# Side-chain substitutions in a minibinder against putative Immunity protein 63

The target was putative Immunity protein 63 from Marinoscillum, or possibly one domain of it. Its binding site comprised a largely hydrophobic helical surface with charged residues at the edge, a neighbouring loop and the C-terminal tail.

Target sequence: MTIEEVQNEMRRMAQLIGAKSDQLPTVCRLQGGGRPNINISDDGLLSYEAYERGLQVFCYTFTDLEELMYHTFQHVVPAMASAHAMEMDPSGQDFHKHFLIKKIELMSRIKPEWGQRVEDEYNQAPY

The starting design was a helical minibinder of 84 residues: SKERRERKLKLYRKKADIIEKELDKAEKALKTVSSAKEKKILRRQLEYPFYYSDYMTKAAKKAGDDEFADQAERLKNRALRLMQ

Co-folded model of the target and the binder:
């Protein structure tokens, strides 16, 4: 798995939802400041990580590009869905409905099964 | 109008109480669940409390309600901390 393969797939998916490059993680180019970075280890392990002031904020590992991309866009999509929900309901009375519906819709643009997966995971929350 | 603004802030105060209780439940659940998958799902569910609290913070500041803006911002920051 090469840097270019990850970048190309991520960019293709981003175009489907209208996400801009500054809304995406970097790839093997850690910048710090809390900006997410995708890393590819020597043995091909994929990670989604962030550092702030030299300290690790999070690190998630993946063996599969599709799972990495699902996780990546689950981090990209909420800000887009929030912006949409604010525009559709300035009162905020139905914000939660607009937010969830838009998240599902955006993920479905990438892959229909990802929209369904988001809905299923939301319904399966432990609390 | 002033009446519309007051009704909107009353709605936000109700939502803030609900969100605080949701954060309390999520915090307890994060201490109890052992699975990384369950924690990931739970943390993802905190997106709504985070973004709605951010929305309420901005609306309260625009309305000049500094006390509620501080309350909403504390909820936003708490949600962010639990998501990490």

The binder's second helix lay across target P78, F95 and F99, while its first helix reached the target's loop at Q93 and its terminal Y127. All structures and binding outcomes here were computed predictions, with nothing measured experimentally. Each variant was built on the running best, and its substitutions were carried forward only if predicted binding improved.

## K40W + R44Q + Q45F

In the binder's second helix, K40 grazed target H71, R44 lay against target Q74 and formed a salt bridge with E121, and Q45 rested on target Y122 and A125. The model expected binding to fall with these substitutions. The variant could not be placed reliably on the target, so loss of the salt bridge and crowding by the aromatic rings were only possible explanations.

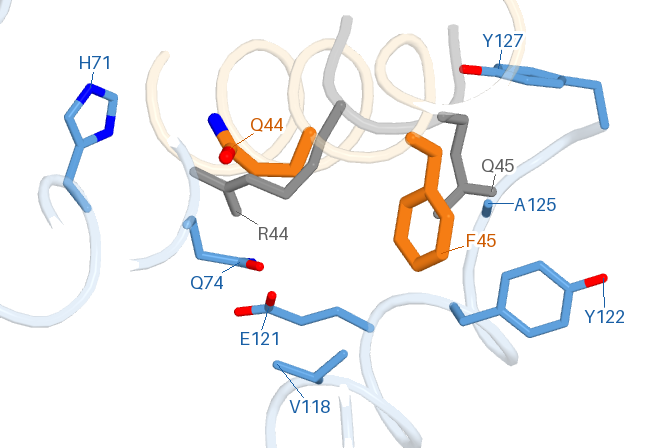
Q45F and R44Q near target Q74, E121, Y122 and A125, with old side chains in gray, new ones in orange and target residues in blue. Here and below, any dashes link polar atoms that lie close in one sampled model; a bond that most other predictions lack is treated as absent in the text.

## L11Q + Q45Y + E47V

Binder L11, in the first helix, touched target Q93, and binder Q45 met target Y122 and A125. Binder E47 lay over target P78 and F99 and paired with K103. Together the substitutions made a poorer predicted binder than the running best. No dependable arrangement emerged, although valine's inability to pair with a lysine was one plausible cost.

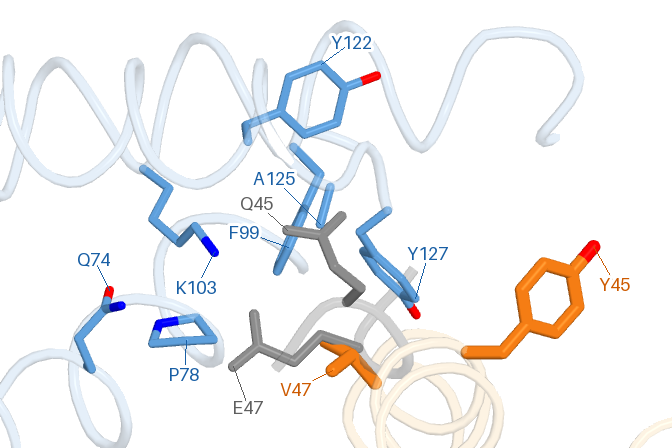
E47V and Q45Y near target P78, F99, K103, Y122 and A125.

## E38A + L42V + Y51M

Binder E38 brushed target P126, binder L42 sat against target P126 and Y127, and binder Y51 covered target P78, A79, S82 and F99. This variant's computed binding was judged far worse. Its position on the target was uncertain. Shortening the leucine and removing the tyrosine ring may have weakened separate hydrophobic patches at once.

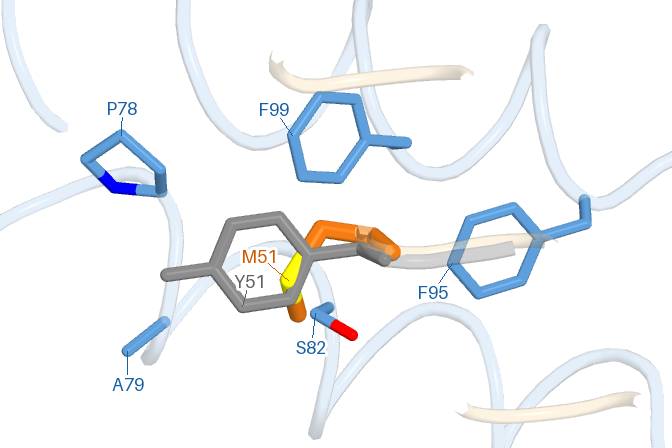
Y51M near target P78, A79, S82, F95 and F99, with the variant laid onto the earlier design's pose.

## K15R + R44H + Y52M

Binder K15 only just reached target Q93, and binder R44 contacted target Q74 and E121. Binder Y52 leaned on target G92 and F95, hydrogen-bonding to the G92 backbone. The predicted effect on binding was favorable, and this variant became the running best.

In the binder, R15 skimmed target G92 and Q93, H44 kept target Q74 without the salt bridge, and M52 kept the tyrosine's packing partners without its hydrogen bond. Binder A29 and I41 gained contacts with target Y127 and E121, respectively, while binder K40 came near the like-charged target R117. The lost polar bonds seemed dispensable, perhaps because the helix settled better, but no single substitution could be credited.

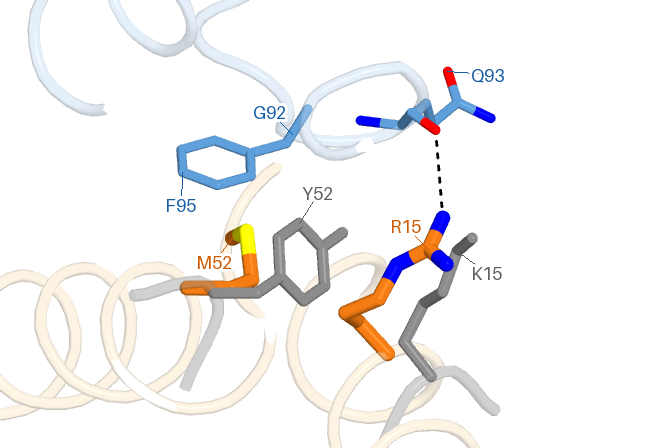
Y52M and K15R beside target G92, Q93 and F95.

## Q45K

Binder Q45 now lay against target Y122 and A125, with a hydrogen bond to the Y122 backbone. The Q45K variant's affinity was estimated to be higher than that of the running best, and the substitution was kept. Lysine retained the packing, added target Y127 and hydrogen-bonded to that residue's backbone instead. A long, positive side chain probably suited the end of the target chain, where a free carboxylate would lie.

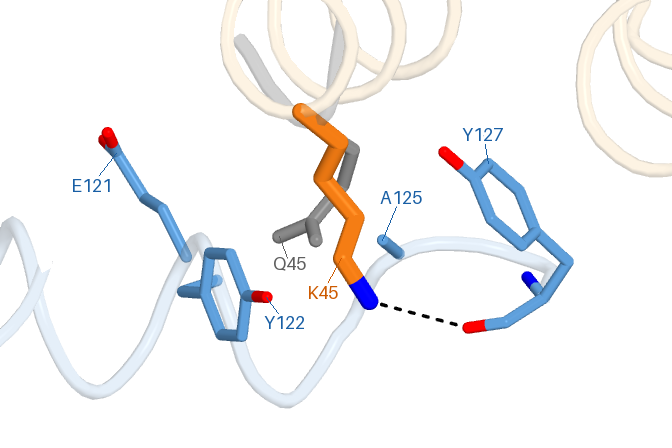
Q45K among target E121, Y122, A125 and Y127.

## K40T + Y48F

Binder K40 by now touched and hydrogen-bonded to target H71, while binder Y48 sat among target F95, H96 and F99. In the modelled complex, this variant bound more favorably than the running best and replaced it.

Binder T40 made no persistent contact, and F48 stayed on target F95 and H96. Binder R15 lost a hydrogen bond to the target Q93 backbone, and binder A29 left target Y127, so added contacts did not explain the gain. Threonine may have relieved repulsion near target R117, or phenylalanine may have avoided burying a hydroxyl.

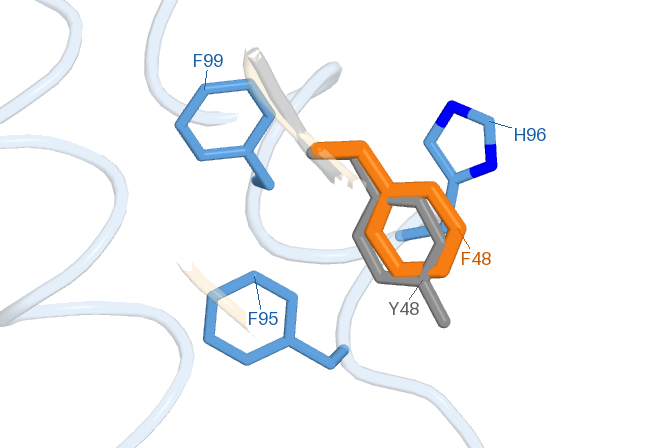
Y48F against target F95, H96 and F99.

## Y51W

Binder Y51 occupied the surface formed by target P78, A79, S82, F95 and F99. For Y51W, the model expected binding to fall. Tryptophan touched the same residues, so the contacts alone gave no explanation. Its larger ring may have fitted less comfortably, or the tyrosine hydroxyl may have mattered.

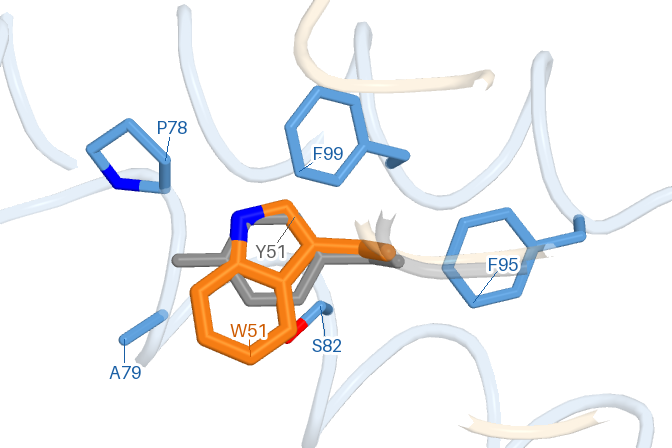
Y51W against target P78, A79, S82, F95 and F99.

## E47Y

Binder E47 rested on target P78 and F99, with its carboxylate paired to K103. Relative to the running best, E47Y made a far poorer predicted binder. The tyrosine kept target P78 but turned toward Q74 and H75, hydrogen-bonding to the latter, and binder Y12 and R15 lost contacts with the target loop. New contacts elsewhere did not compensate, suggesting that the salt bridge helped hold the interface in register.

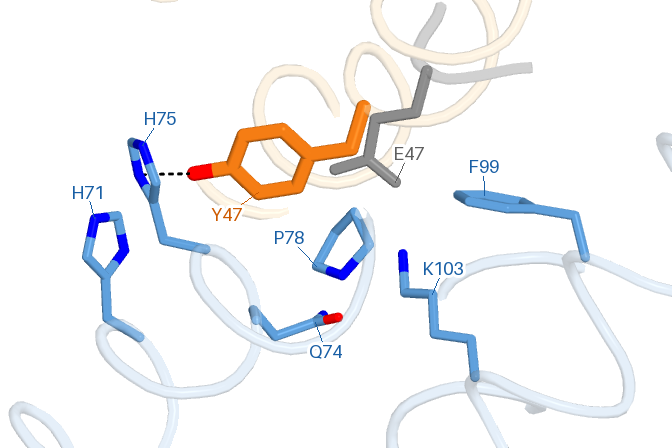
E47Y among target Q74, H75, P78, F99 and K103.

## K37R + I41Q + F68L

Binder K37 grazed target Q124, and binder I41 lay on target E121 and A125. F68, in the binder's third helix, had no lasting target contact. Predicted binding was judged far worse than that of the running best.

Binder Q41 kept the isoleucine's partners, while R37 and L68 made no steady contact. Binder Y12 and Y55 rearranged their contacts around the target loop. A polar residue at binder position 41 and poorer internal packing at 68 were both possible causes.

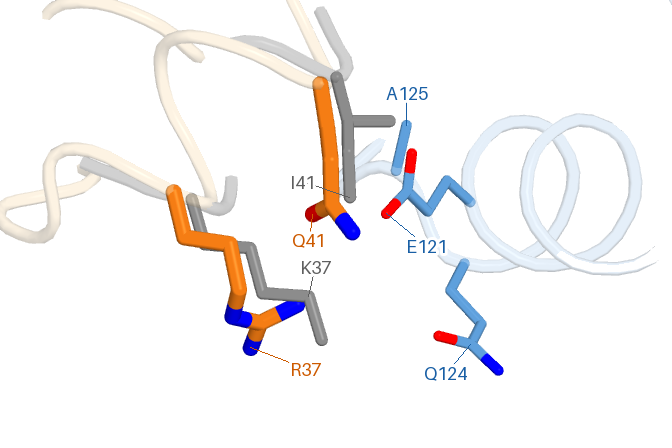
I41Q and K37R near target E121, Q124 and A125.

## D66T

D66, also in the binder's third helix, made no sustained contact with the target. The computed effect of D66T was about neutral, and it was not carried forward. Threonine likewise stayed clear of the target, consistent with a position that had little role in recognition.

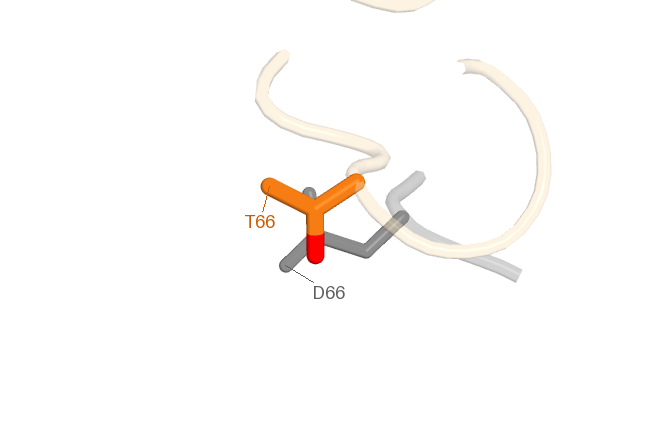
D66T, with no target residue close enough to be drawn.

## Y12E

Binder Y12, in the first helix, hydrogen-bonded to the backbone of target P90 and leaned on S91. The Y12E variant's affinity was estimated to be much lower than that of the running best. Glutamate found no stable partner, and binder R15 lost its hydrogen bond to the target G92 backbone, although binder K45 and Y55 gained bonds to the target backbone. Glutamate lacks tyrosine's reach and its donor hydroxyl, which probably loosened the first helix's hold on the loop.

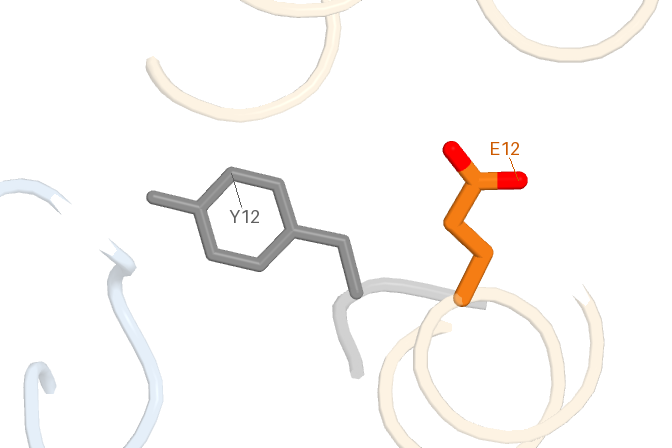
Y12E with the old binder laid onto the new pose and no target residue close enough to be drawn.

## K25A

Binder K25, further along the first helix, lay against target Y127. In the modelled complex, K25A bound far less favorably than the running best. Alanine still touched target Y127, so the contacts did not account for so large a change. The lysine may have supplied broader packing or useful positive charge near the target's C terminus.

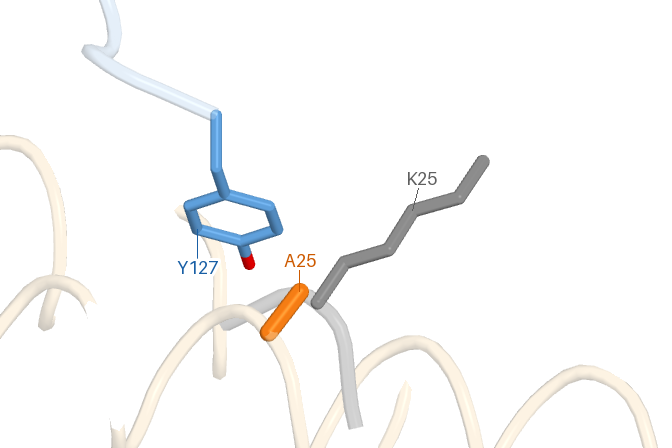
K25A beside target Y127.

## R15Q + L42E + Y51F

Binder R15 hydrogen-bonded to the target G92 backbone and touched Q93. Binder L42 supported target P126 and Y127, and binder Y51 covered the patch around target P78 and F99. The model expected binding to fall steeply.

The binder adopted a different pose, with Q15 at target Y60 and T61, F51 at target E121, Q124 and A125, and E42 without a steady partner. Placing a charge against the tail's rings may have disfavored the original arrangement, though that substitution was not tested alone.

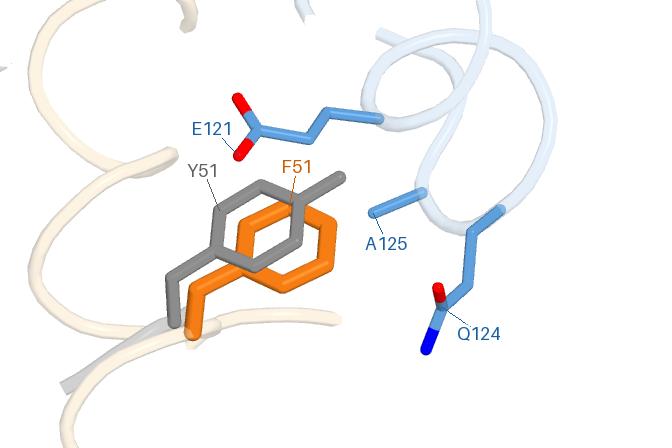
Y51F near target E121, Q124 and A125, with the old binder laid onto the new pose.

## I41K + H44N + E47Q

Along the binder's second helix, I41 contacted target E121 and A125, H44 met target Q74, and E47 formed the salt bridge to target K103. The combination made a poorer predicted binder than the running best.

Binder K41 kept its packing and hydrogen-bonded to target Q124, while binder N44 made only glancing contacts. Binder Q47 hydrogen-bonded to target K103 and the Q74 backbone, and binder Y12 lost its hold on the target loop. A neutral hydrogen bond may have been an inadequate replacement for the charge pair, but the other substitutions could also have contributed.

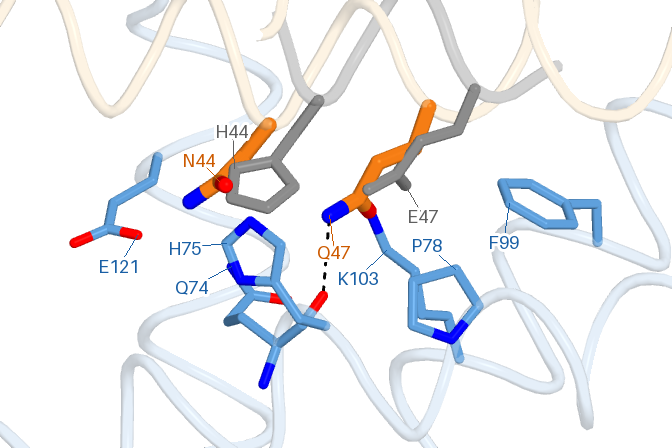
E47Q and H44N among target Q74, H75, P78, F99, K103 and E121.

## K45S + Y51L + Y55W

Binder K45 engaged target Y122, A125 and Y127, binder Y51 covered the central hydrophobic patch, and binder Y55 lay on target S82, M86 and F95. The variant's computed binding was judged far worse.

The pose changed: binder S45 hydrogen-bonded to target Y127, binder L51 moved to target P36, F58 and H75, and binder W55 had no consistent contact. Altering the tail contact and the central aromatics together probably left too little to fix the helix in place.

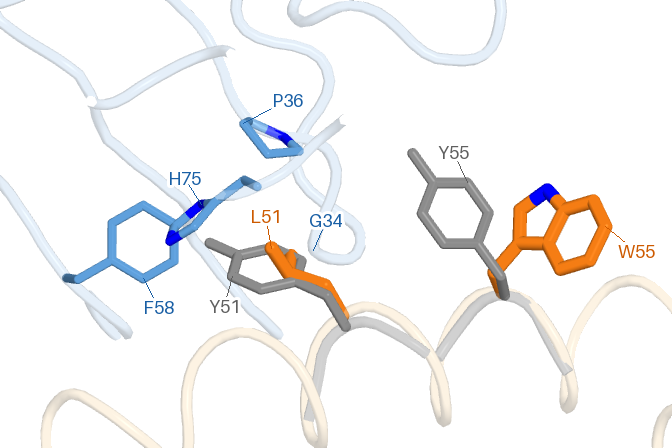
Y51L and Y55W with target G34, P36, F58 and H75, the old binder laid onto the new pose.

## V33W + I41Y + K45W

V33, in a binder loop, touched target P126. Binder I41 lay on target E121 and A125, and binder K45 held the target Y127 backbone. The predicted effect of these substitutions was strongly detrimental.

Binder W33 reached target P126 and Y127, and binder Y41 met target Q124, A125 and P126, but W45 found no steady partner. Binder K25 and A26 lost target Y127, and binder L42 lost target P126. The bulky rings seemed to have displaced the tail from its seat between the helices.

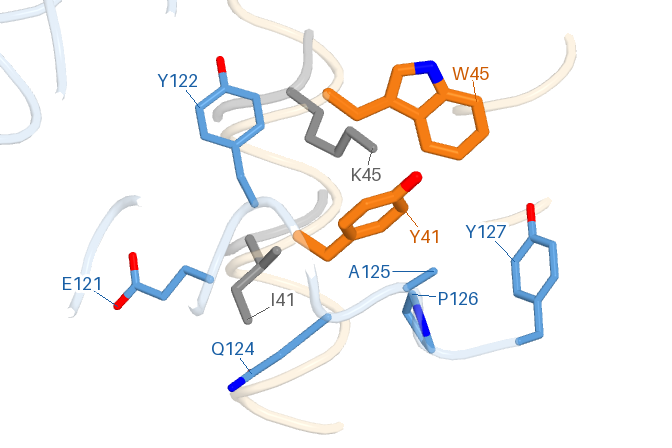
I41Y and K45W near target E121, Y122 and Q124 through Y127.

## K37R + I41Q

Binder K37 lightly touched target Q124, and binder I41 rested on target E121 and A125. With binder F68 left intact, this variant's affinity was estimated to be lower than that of the running best.

Binder R37 hydrogen-bonded to target Q124, and binder Q41 touched target E121, Q124 and A125. The added contacts may not have repaid the loss of isoleucine's hydrophobic surface. The larger predicted drop when F68L accompanied this pair suggested that binder F68 mattered indirectly, perhaps by supporting the fold.

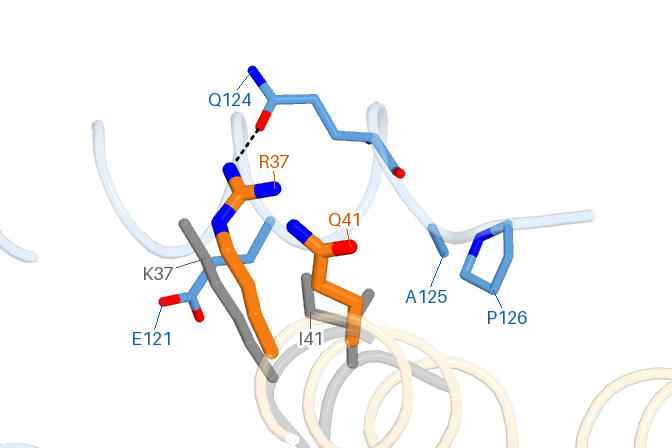
I41Q and K37R beside target E121, Q124, A125 and P126.

## F48I + Y51W

Binder F48 lay against target F95 and H96, next to binder Y51 on the central patch. In the modelled complex, the variant bound less favorably than the running best. Binder I48 contacted target F95, H96 and F99, while binder W51 lacked the contact with target F99 and binder Y55 lost target F95. Because Y51W had been unfavorable alone, the effect of F48I remained unclear, except that it did not rescue the tryptophan.

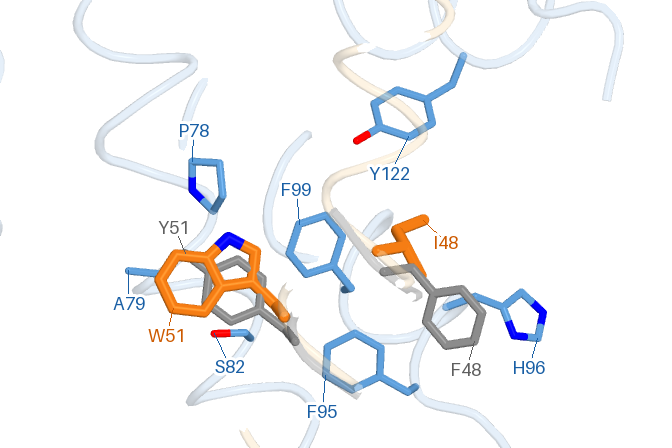
Y51W and F48I among target P78, A79, S82, F95, H96 and F99.

## The final design and what the target favored

The overall best design carried K15R + K40T + R44H + Q45K + Y48F + Y52M. Its predicted binding was far better than that of the start, and its interface was modelled with confidence.

Final sequence: SKERRERKLKLYRKRADIIEKELDKAEKALKTVSSAKEKTILRHKLEFPFYMSDYMTKAAKKAGDDEFADQAERLKNRALRLMQ

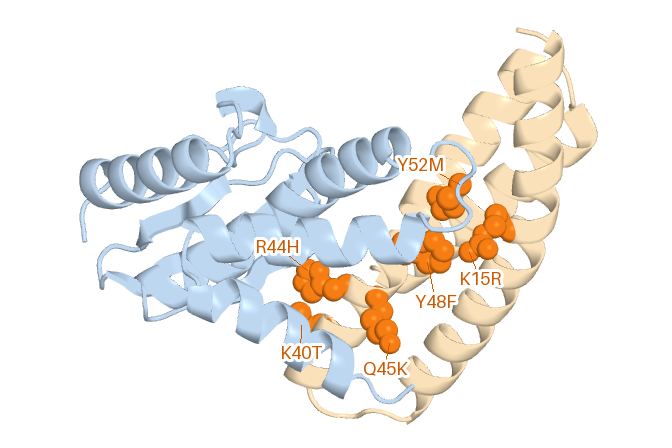
The whole final complex, with the target pale blue, the binder pale orange and side chains that differ from the start as orange spheres.

The predictions favored a hydrophobic face on the binder's second helix, made of F48, Y51, M52 and Y55, over the surface around target P78, M86, F95 and F99. Tyrosine was the best residue tried at binder position 51, although only tryptophan was tested alone. Beside this face, they favored glutamate at binder position 47, paired with target K103.

At the target's tail, the predictions favored lysines at binder positions 25 and 45, each supported by a single substitution, surrounded by the aliphatic A26, V33, I41 and L42. At the target's loop, they favored binder Y12 reaching the backbone of target P90, with binder R15 alongside. Binder R15, T40, H44, F48 and M52 all arrived in groups, so their individual value remained unresolved.

The predictions argued against crowding the tail with large aromatics, putting polar residues at binder positions 41 and 42, removing the charges at 25, 45 or 47, and shrinking F68, though several of these lessons rested on combined substitutions. Extra hydrogen bonds were a poor guide, since many variants gained them while losing predicted affinity. The favored binder held the target's loop, central patch and tail at the same time.